# Side-chain substitutions in a minibinder for UPF0102 protein HN454_06650

Our target was UPF0102 protein HN454_06650, from Gammaproteobacteria.

Target sequence: MKQKAEQTSIAGQQAEQAASLFLQQQGYTLLDQNYRFKGGEIDLILRNNKRLLFAEVRMRNNPHYGDGAESVTYAKQRRISRTALHYLQRHPQFDAYDLRFDVLSATHDGQQYQFNWFKEAFWPGDN

Starting binder sequence: GAAEFYRIIKERASRLLPRYGEEELDDLATIVKLYKRRVRRLARKRGDVNPEEMYRQLARRGGIEYDTLMRILN

The two are predicted to dock like this:
């Protein structure tokens, strides 16, 4: 039981670390990871050119499944939104930043992680 | 600051929407706070943004009367 849950967490962490490196190669600076508030969690928080990016990393078995917005349930979107607002309240230096909520869908090709990057996967209150 | 505004929005919503529970109030206050930020920034960047229409759309999606939303915001 404990080992199975720990293995799942390790696999998830590996995808998150690869996503972080992928986004940093795109010019982003990593600010925080696995940021938690009131039962919500944001996998990665990054910045680039006055953009504050809140990224959710998802592991997929099938690369043909390209519905990043569908992958983030309405309940999860609400939890991410609460957590993002808490981060902003704690970090007023980002008050002037543009916010973005993305999903990175990870698949592993046997050698390395590949990402399908769903930019602006949702915005709080748009759905 | 920002935390005080959140509490004010939540308190107003509680009075104006008495059927909302605590979780629904937190979700609403969060969405309203973030959406106001978005409206303000879009209005500054684009001179053709209509904030009233954006808030009417938010109210519509949330199933809340526009006038009620504006009383929560102001």
């Amino acid at each position: 039981m404990k080992q199975k849950a720990e293995q799942t967490s390790i696999a998830g962490q590996q995808a998150e670390q690869a996503a972080s490196l992928f986004l940093q190669q795109q010019g982003y600076t990593l600010l925080d990871q696995n940021y938690r508030f009131k039962g919500g969690e944001i996998d990665l928080i990054l910045r680039n050119n006055k953009r504050l990016l809140f990224a959710e990393v998802r592991m997929r078995n099938n690369p043909h499944y390209g519905d990043g917005a569908e992958s983030v349930t309405y309940a999860k979107q609400r939890r991410i939104s609460r957590t993002a607002l808490h981060y902003l309240q704690r970090h007023p230096q980002f008050d002037a930043y543009d916010l973005r909520f993305d999903v990175l869908s990870a698949t592993h090709d046997g050698q390395q992680y590949q990402f399908n990057w769903f930019k602006e996967a949702f915005w709080p209150g748009d759905n | 600051g920002a935390a005080e505004f959140y509490r004010i929005i939540k308190e107003r919503a509680s009075r104006l929407l008495p059927r909302y529970g605590e979780e629904e109030l937190d979700d609403l206050a969060t969405i309203v706070k973030l959406y106001k930020r978005r409206v303000r920034r879009l209005a500054r960047k684009r001179g053709d943004v209509n904030p009233e229409e954006m808030y009417r759309q938010l109210a519509r999606r949330g199933g809340i009367e526009y006038d009620t939303l504006m009383r929560i915001l102001n």

Every structure and binding effect here was predicted by computer, and none was measured in a laboratory.

## 1. Ala2 and Tyr35

With glutamate in place of the binder's Ala2 and phenylalanine in place of Tyr35, we'd expect weaker binding than from the starting sequence. Tyr35 had rested against the target's Trp123, which phenylalanine only grazed, and Glu2 brought negative charge near the target's Asp95. Either could have been responsible.

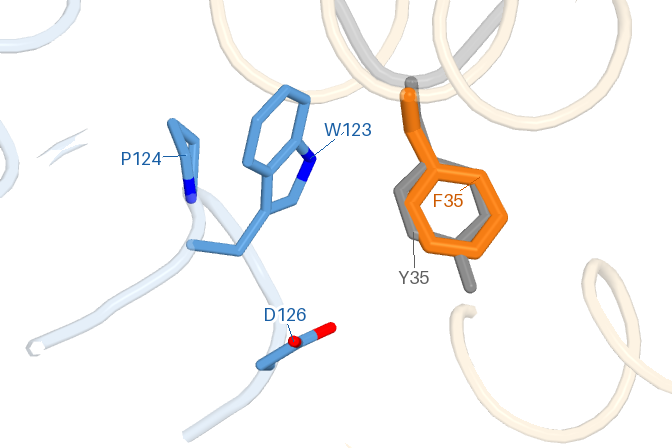
Phenylalanine (orange) in place of Tyr35 (gray), with target Trp123, Pro124 and Asp126 (blue). Each close-up shows one of several predicted models, with close polar atoms joined by dashes; the discussion ignores those that don't recur across predictions.

## 2. Tyr6 and Asp27

With glutamine in place of Tyr6 and phenylalanine in place of Asp27, the binder was expected to bind less tightly than the parent sequence, our best design so far. Phe27 met the target's Tyr74 and Arg78 but gave up aspartate's salt bridges to Arg78 and Arg82. Gln6 also kept little of tyrosine's contact with target Leu85.

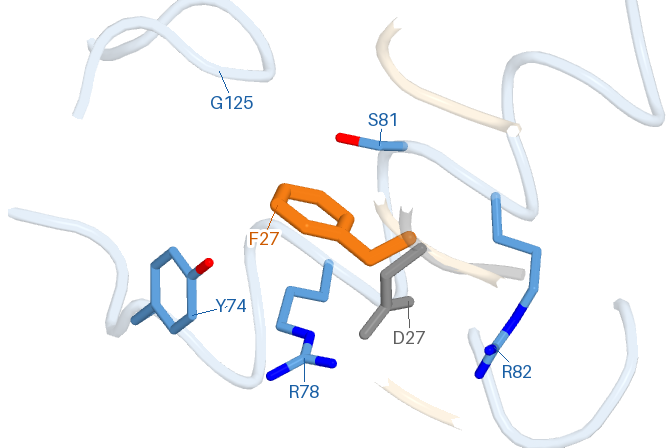
Phenylalanine in place of Asp27, with target Tyr74, Arg78 and Arg82.

## 3. Ala2 and Arg37

For isoleucine in place of Ala2 and glutamine in place of Arg37, predicted binding deteriorated sharply. Arg37 had hydrogen-bonded to the target's backbone at Phe94, Asp95 and Tyr97, while Ala2 only brushed target Gln89. The variant could not be placed reliably, so its contacts were unknown.

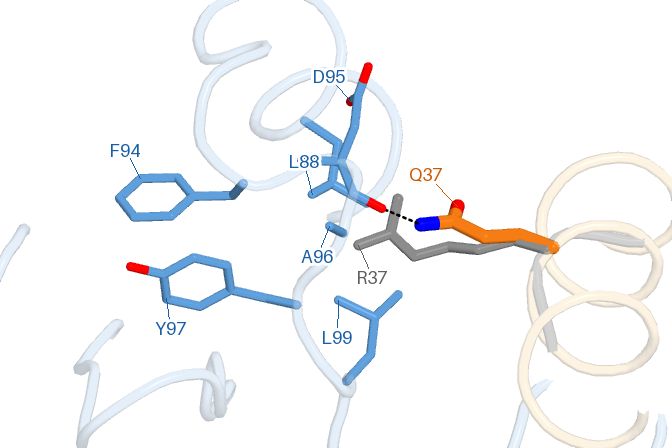
Glutamine in place of Arg37, with target Phe94, Asp95 and Tyr97.

## 4. Tyr35

The computed outcome for isoleucine in place of Tyr35 was a large loss against the parent sequence. No trustworthy complex emerged, but perhaps a short, branched side chain could not replace the aromatic ring beside the target's Trp123.

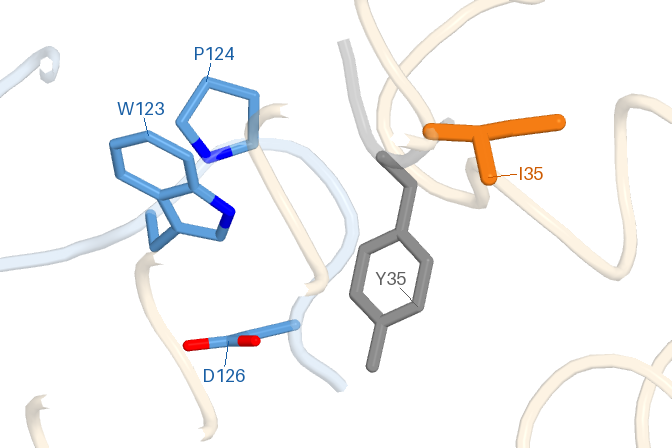
Isoleucine in place of Tyr35, with target Trp123, Pro124 and Asp126.

## 5. Arg37 and Arg61

Valine in place of Arg37, with glutamine in place of Arg61, greatly decreased predicted affinity. Valine's side chain could not hydrogen-bond to the target's backbone, nor could glutamine keep the salt bridge to target Asp126. How this variant would sit remained uncertain.

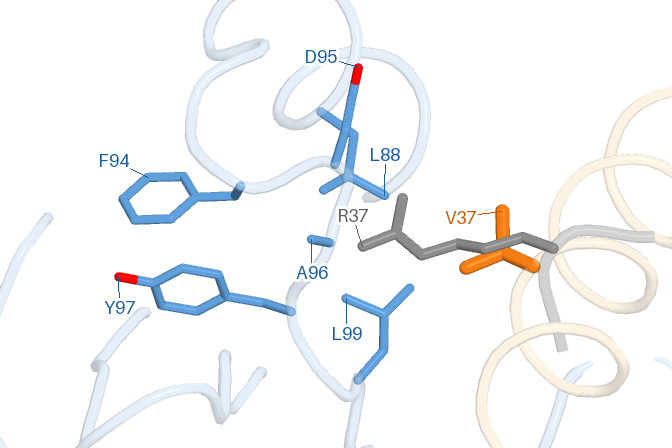
Valine in place of Arg37, with target Phe94, Asp95 and Tyr97.

## 6. Arg61

For histidine in place of Arg61, we'd expect weaker binding than the parent sequence's. Histidine still touched the target's Asp126, but the salt bridge disappeared, as one might anticipate for a shorter, mostly neutral side chain.

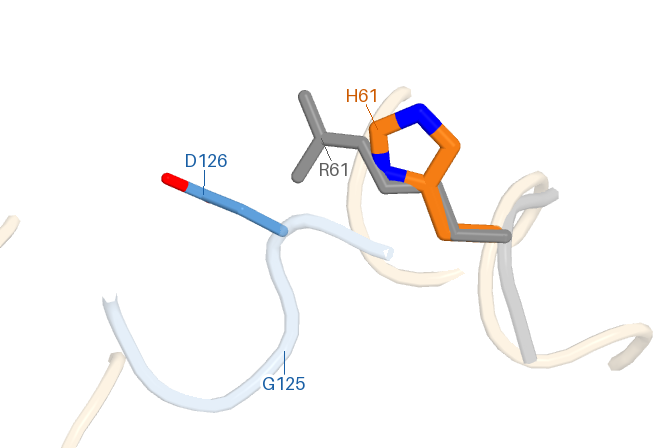
Histidine in place of Arg61, with target Gly125 and Asp126.

## 7. Arg37

With methionine in place of Arg37, the binder was expected to hold less tightly. Methionine lay against the target's Leu88, Asp95 and Leu99 without arginine's hydrogen bonds, and the binder's Arg41 lost its bond to target Ala96. Filling the space was apparently not enough.

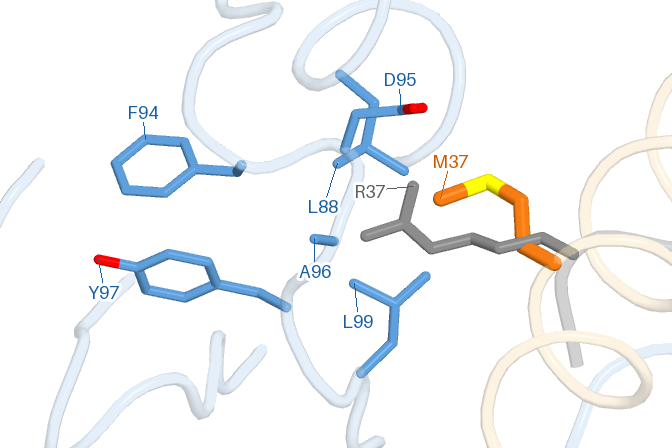
Methionine in place of Arg37, with target Leu88, Asp95 and Leu99.

## 8. Arg38

For glutamate in place of Arg38, modelled binding deteriorated badly. Contact with the target's Trp123 survived, but the salt bridge to its Asp126 gave way to likely repulsion near its Asp98. The binder's Arg41, Lys45 and Leu58 lost interactions too, suggesting that the charge reversal unsettled a wider patch.

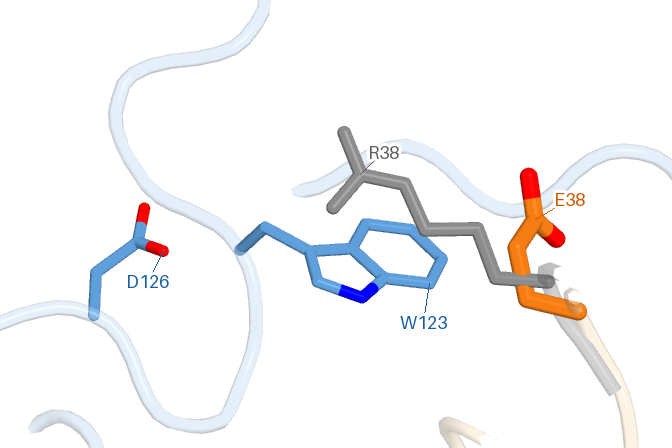
Glutamate in place of Arg38, with target Trp123 and Asp126.

## 9. Leu58 and Arg61

The predicted outcome for asparagine in place of Leu58 and glutamine in place of Arg61 was a large loss. Leucine had covered the target's Gly125, which asparagine scarcely reached. Glutamine touched target Asp126 and Asn127 without a salt bridge. We could not separate these effects.

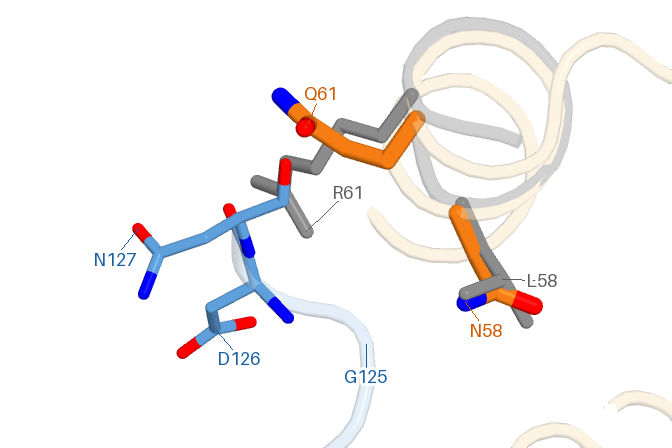
Asparagine in place of Leu58 and glutamine in place of Arg61, with target Gly125, Asp126 and Asn127.

## 10. Lys33

Valine in place of Lys33 increased predicted affinity, and this variant became the parent sequence. Curiously, contact with the target's Leu85 diminished, so local packing did not explain the gain. Elsewhere, binder Ala3 reached target Gln89 and binder Arg44 paired with target Asp98, while the binder's Tyr35 and Arg41 each lost an interaction. The smaller side chain may have let the helices settle differently.

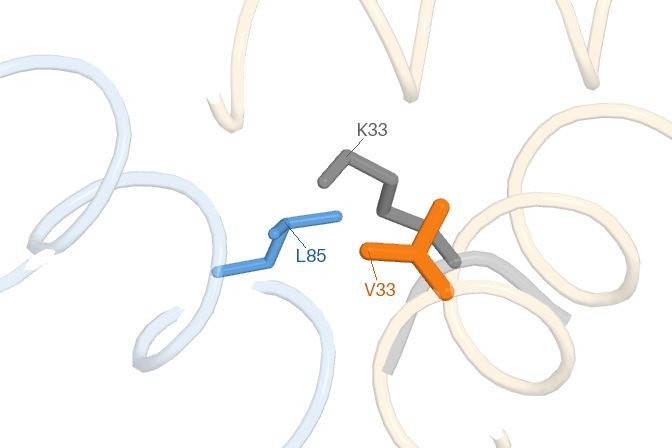
Valine in place of Lys33, with target Leu85.

## 11. Val33

For tryptophan in place of Val33, we'd expect far weaker binding than the new parent sequence's. The ring made fuller contact, meeting the target's Leu85 and Leu88, so the contacts alone offered no explanation. Perhaps its bulk strained the fit between helices.

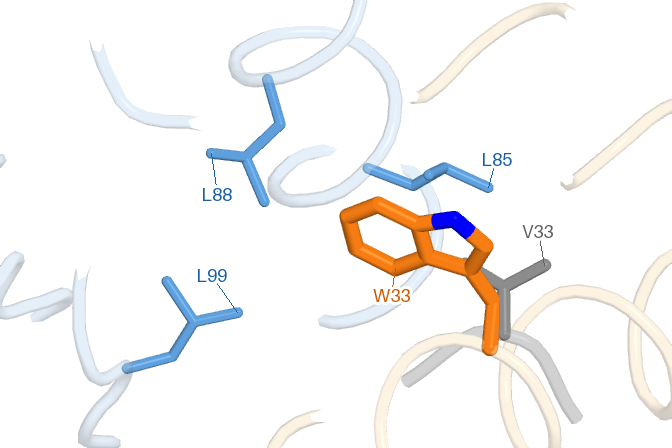
Tryptophan in place of Val33, with target Leu85, Leu88 and Leu99.

## 12. Arg41

With methionine in place of Arg41, the binder was expected to bind more tightly, and the substitution joined Val33 in the parent sequence. Methionine stayed against the target's Asp98 but surrendered a salt bridge to its Glu120. Binder Ala2 gained contact with target Leu88, while binder Lys45 approached the target's like-charged Arg51. An uncharged chain may simply have been easier to bury here.

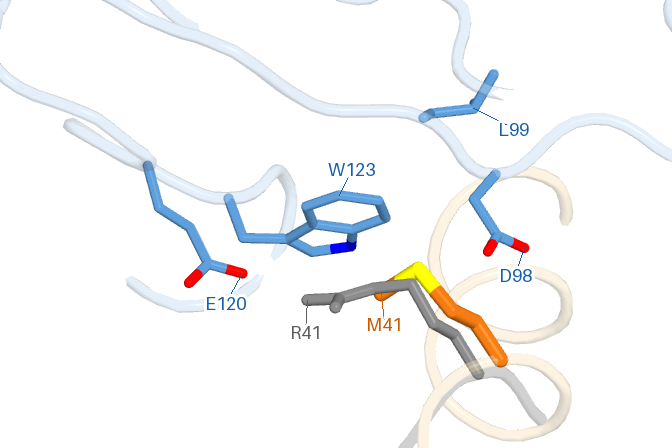
Methionine in place of Arg41, with target Asp98 and Glu120.

## 13. Arg37 and Arg61

For glutamate in place of Arg37 and lysine in place of Arg61, predicted binding deteriorated. Glu37 lacked arginine's hydrogen bonds and sat near the target's negative Asp98. Lys61 bonded to the backbone of target Asp126 but made no salt bridge. New contacts elsewhere evidently did not compensate.

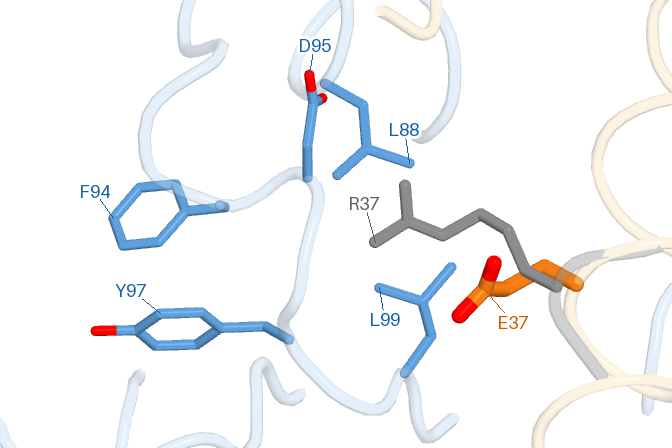
Glutamate in place of Arg37, with target Phe94, Asp95, Tyr97 and Leu99.

## 14. Thr30

The computed outcome for isoleucine in place of Thr30 was a wash, so threonine stayed. Both side chains nestled against the target's Ser81, Arg82 and Leu85, suggesting that shape mattered more than the hydroxyl group.

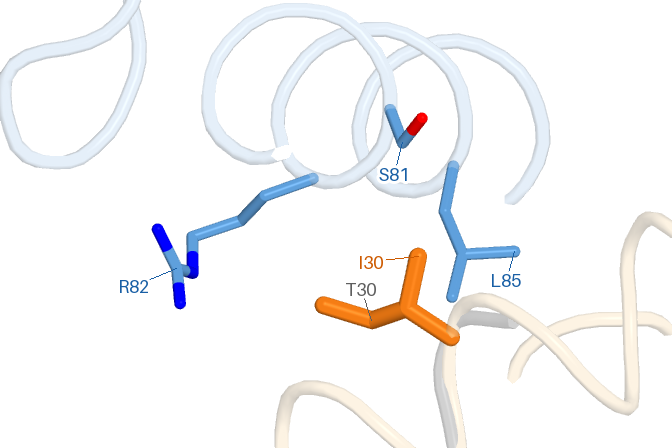
Isoleucine in place of Thr30, with target Ser81, Arg82 and Leu85.

## 15. Phe5 and Asp26

Glutamate in place of Phe5, with isoleucine in place of Asp26, increased predicted affinity, and both entered the parent sequence. Asp26 had only skimmed the target's Lys38 and Arg82, whereas isoleucine settled against Arg82, perhaps using its nonpolar stem. Phe5 had lacked a steady partner, and Glu5 lay near the target's like-charged Asp95. Neither substitution was tested alone.

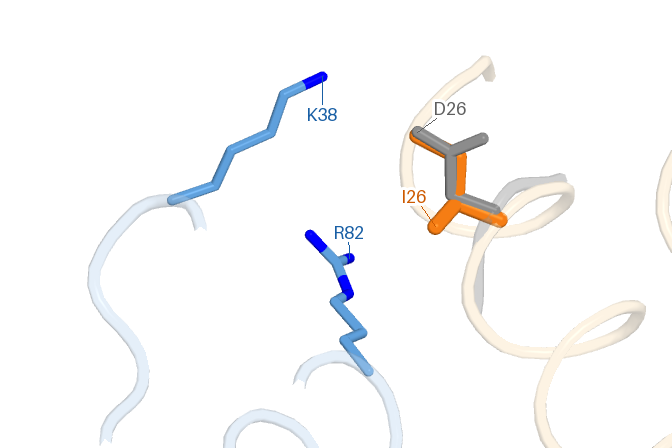
Isoleucine in place of Asp26, with target Lys38 and Arg82.

## 16. Arg61

For asparagine in place of Arg61, we'd expect binding on par with the parent sequence, which was retained. Asparagine lost the salt bridge to target Asp126 but hydrogen-bonded to that residue's backbone and kept the bond to target Gly125. Those bonds may have offset the missing charge.

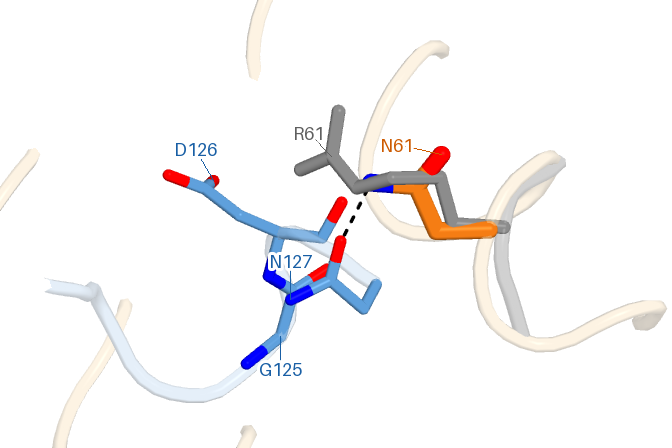
Asparagine in place of Arg61, with target Gly125, Asp126 and Asn127.

## 17. Thr30 and Arg61

With valine in place of Thr30 and lysine in place of Arg61, the binder was expected to bind about as tightly, and neither was kept. Valine, shaped much like threonine, held the target's Ser81 and Leu85 and added its Arg82. Lysine preserved the salt bridge to target Asp126.

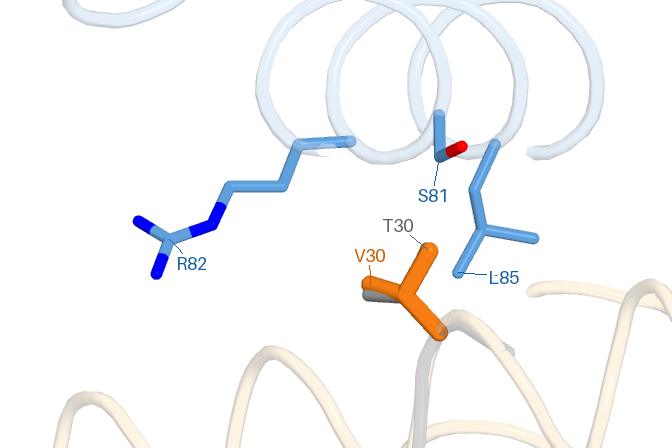
Valine in place of Thr30, with target Ser81, Arg82 and Leu85.

## 18. Tyr6 and Val33

For valine in place of Tyr6 and tryptophan in place of Val33, predicted binding deteriorated steeply. Both positions still touched the target's Leu85, and tryptophan reached its Leu88, but binder Ala2 lost its hold on target Leu88 and Asp95. Tryptophan alone had already fared badly, making crowding plausible, though Val6 may have contributed.

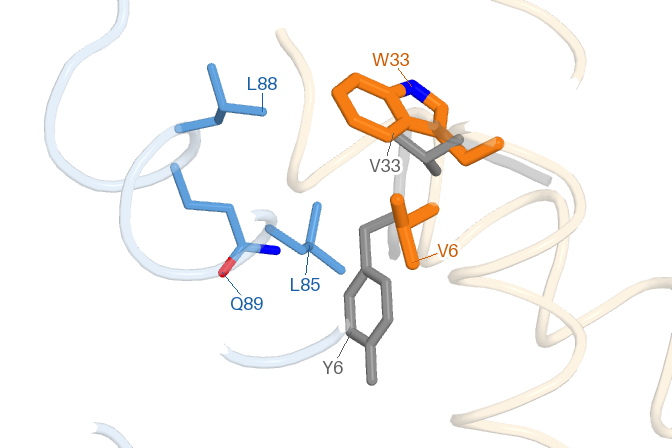
Valine in place of Tyr6 and tryptophan in place of Val33, with target Leu85, Leu88 and Gln89.

## What this target wants from a binder

The best design was variant 15, carrying Glu5, Ile26, Val33 and Met41. It was predicted to bind far better than the start, with a confidently modelled interface.

Final binder sequence: GAAEEYRIIKERASRLLPRYGEEELIDLATIVVLYKRRVRMLARKRGDVNPEEMYRQLARRGGIEYDTLMRILN

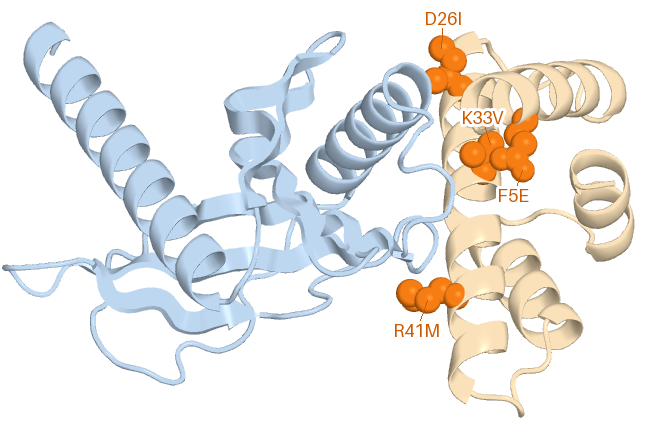
The final complex, with the target pale blue, the binder pale orange and side chains that differ from the start as orange spheres.

So what should we take away? Along the target's helix from Arg78 to Gln89, the predictions favored modest, largely nonpolar binder side chains: valine at 33, threonine or a similarly branched residue at 30, and Ile26, tested only alongside Glu5. They also favored keeping the binder's Tyr6 and salt-bridging Asp27 over replacing the pair.

Facing the target's acidic loops, the predictions favored arginine at binder positions 37 and 38, and a salt bridge or well-placed backbone hydrogen bonds from 61. Nearby, they preferred tyrosine at 35, methionine at 41 and, less certainly, leucine at 58. They argued against acidic residues at 37 or 38, losing the hydrogen-bond donor at 37, isoleucine at 35 and the bulk of tryptophan at 33.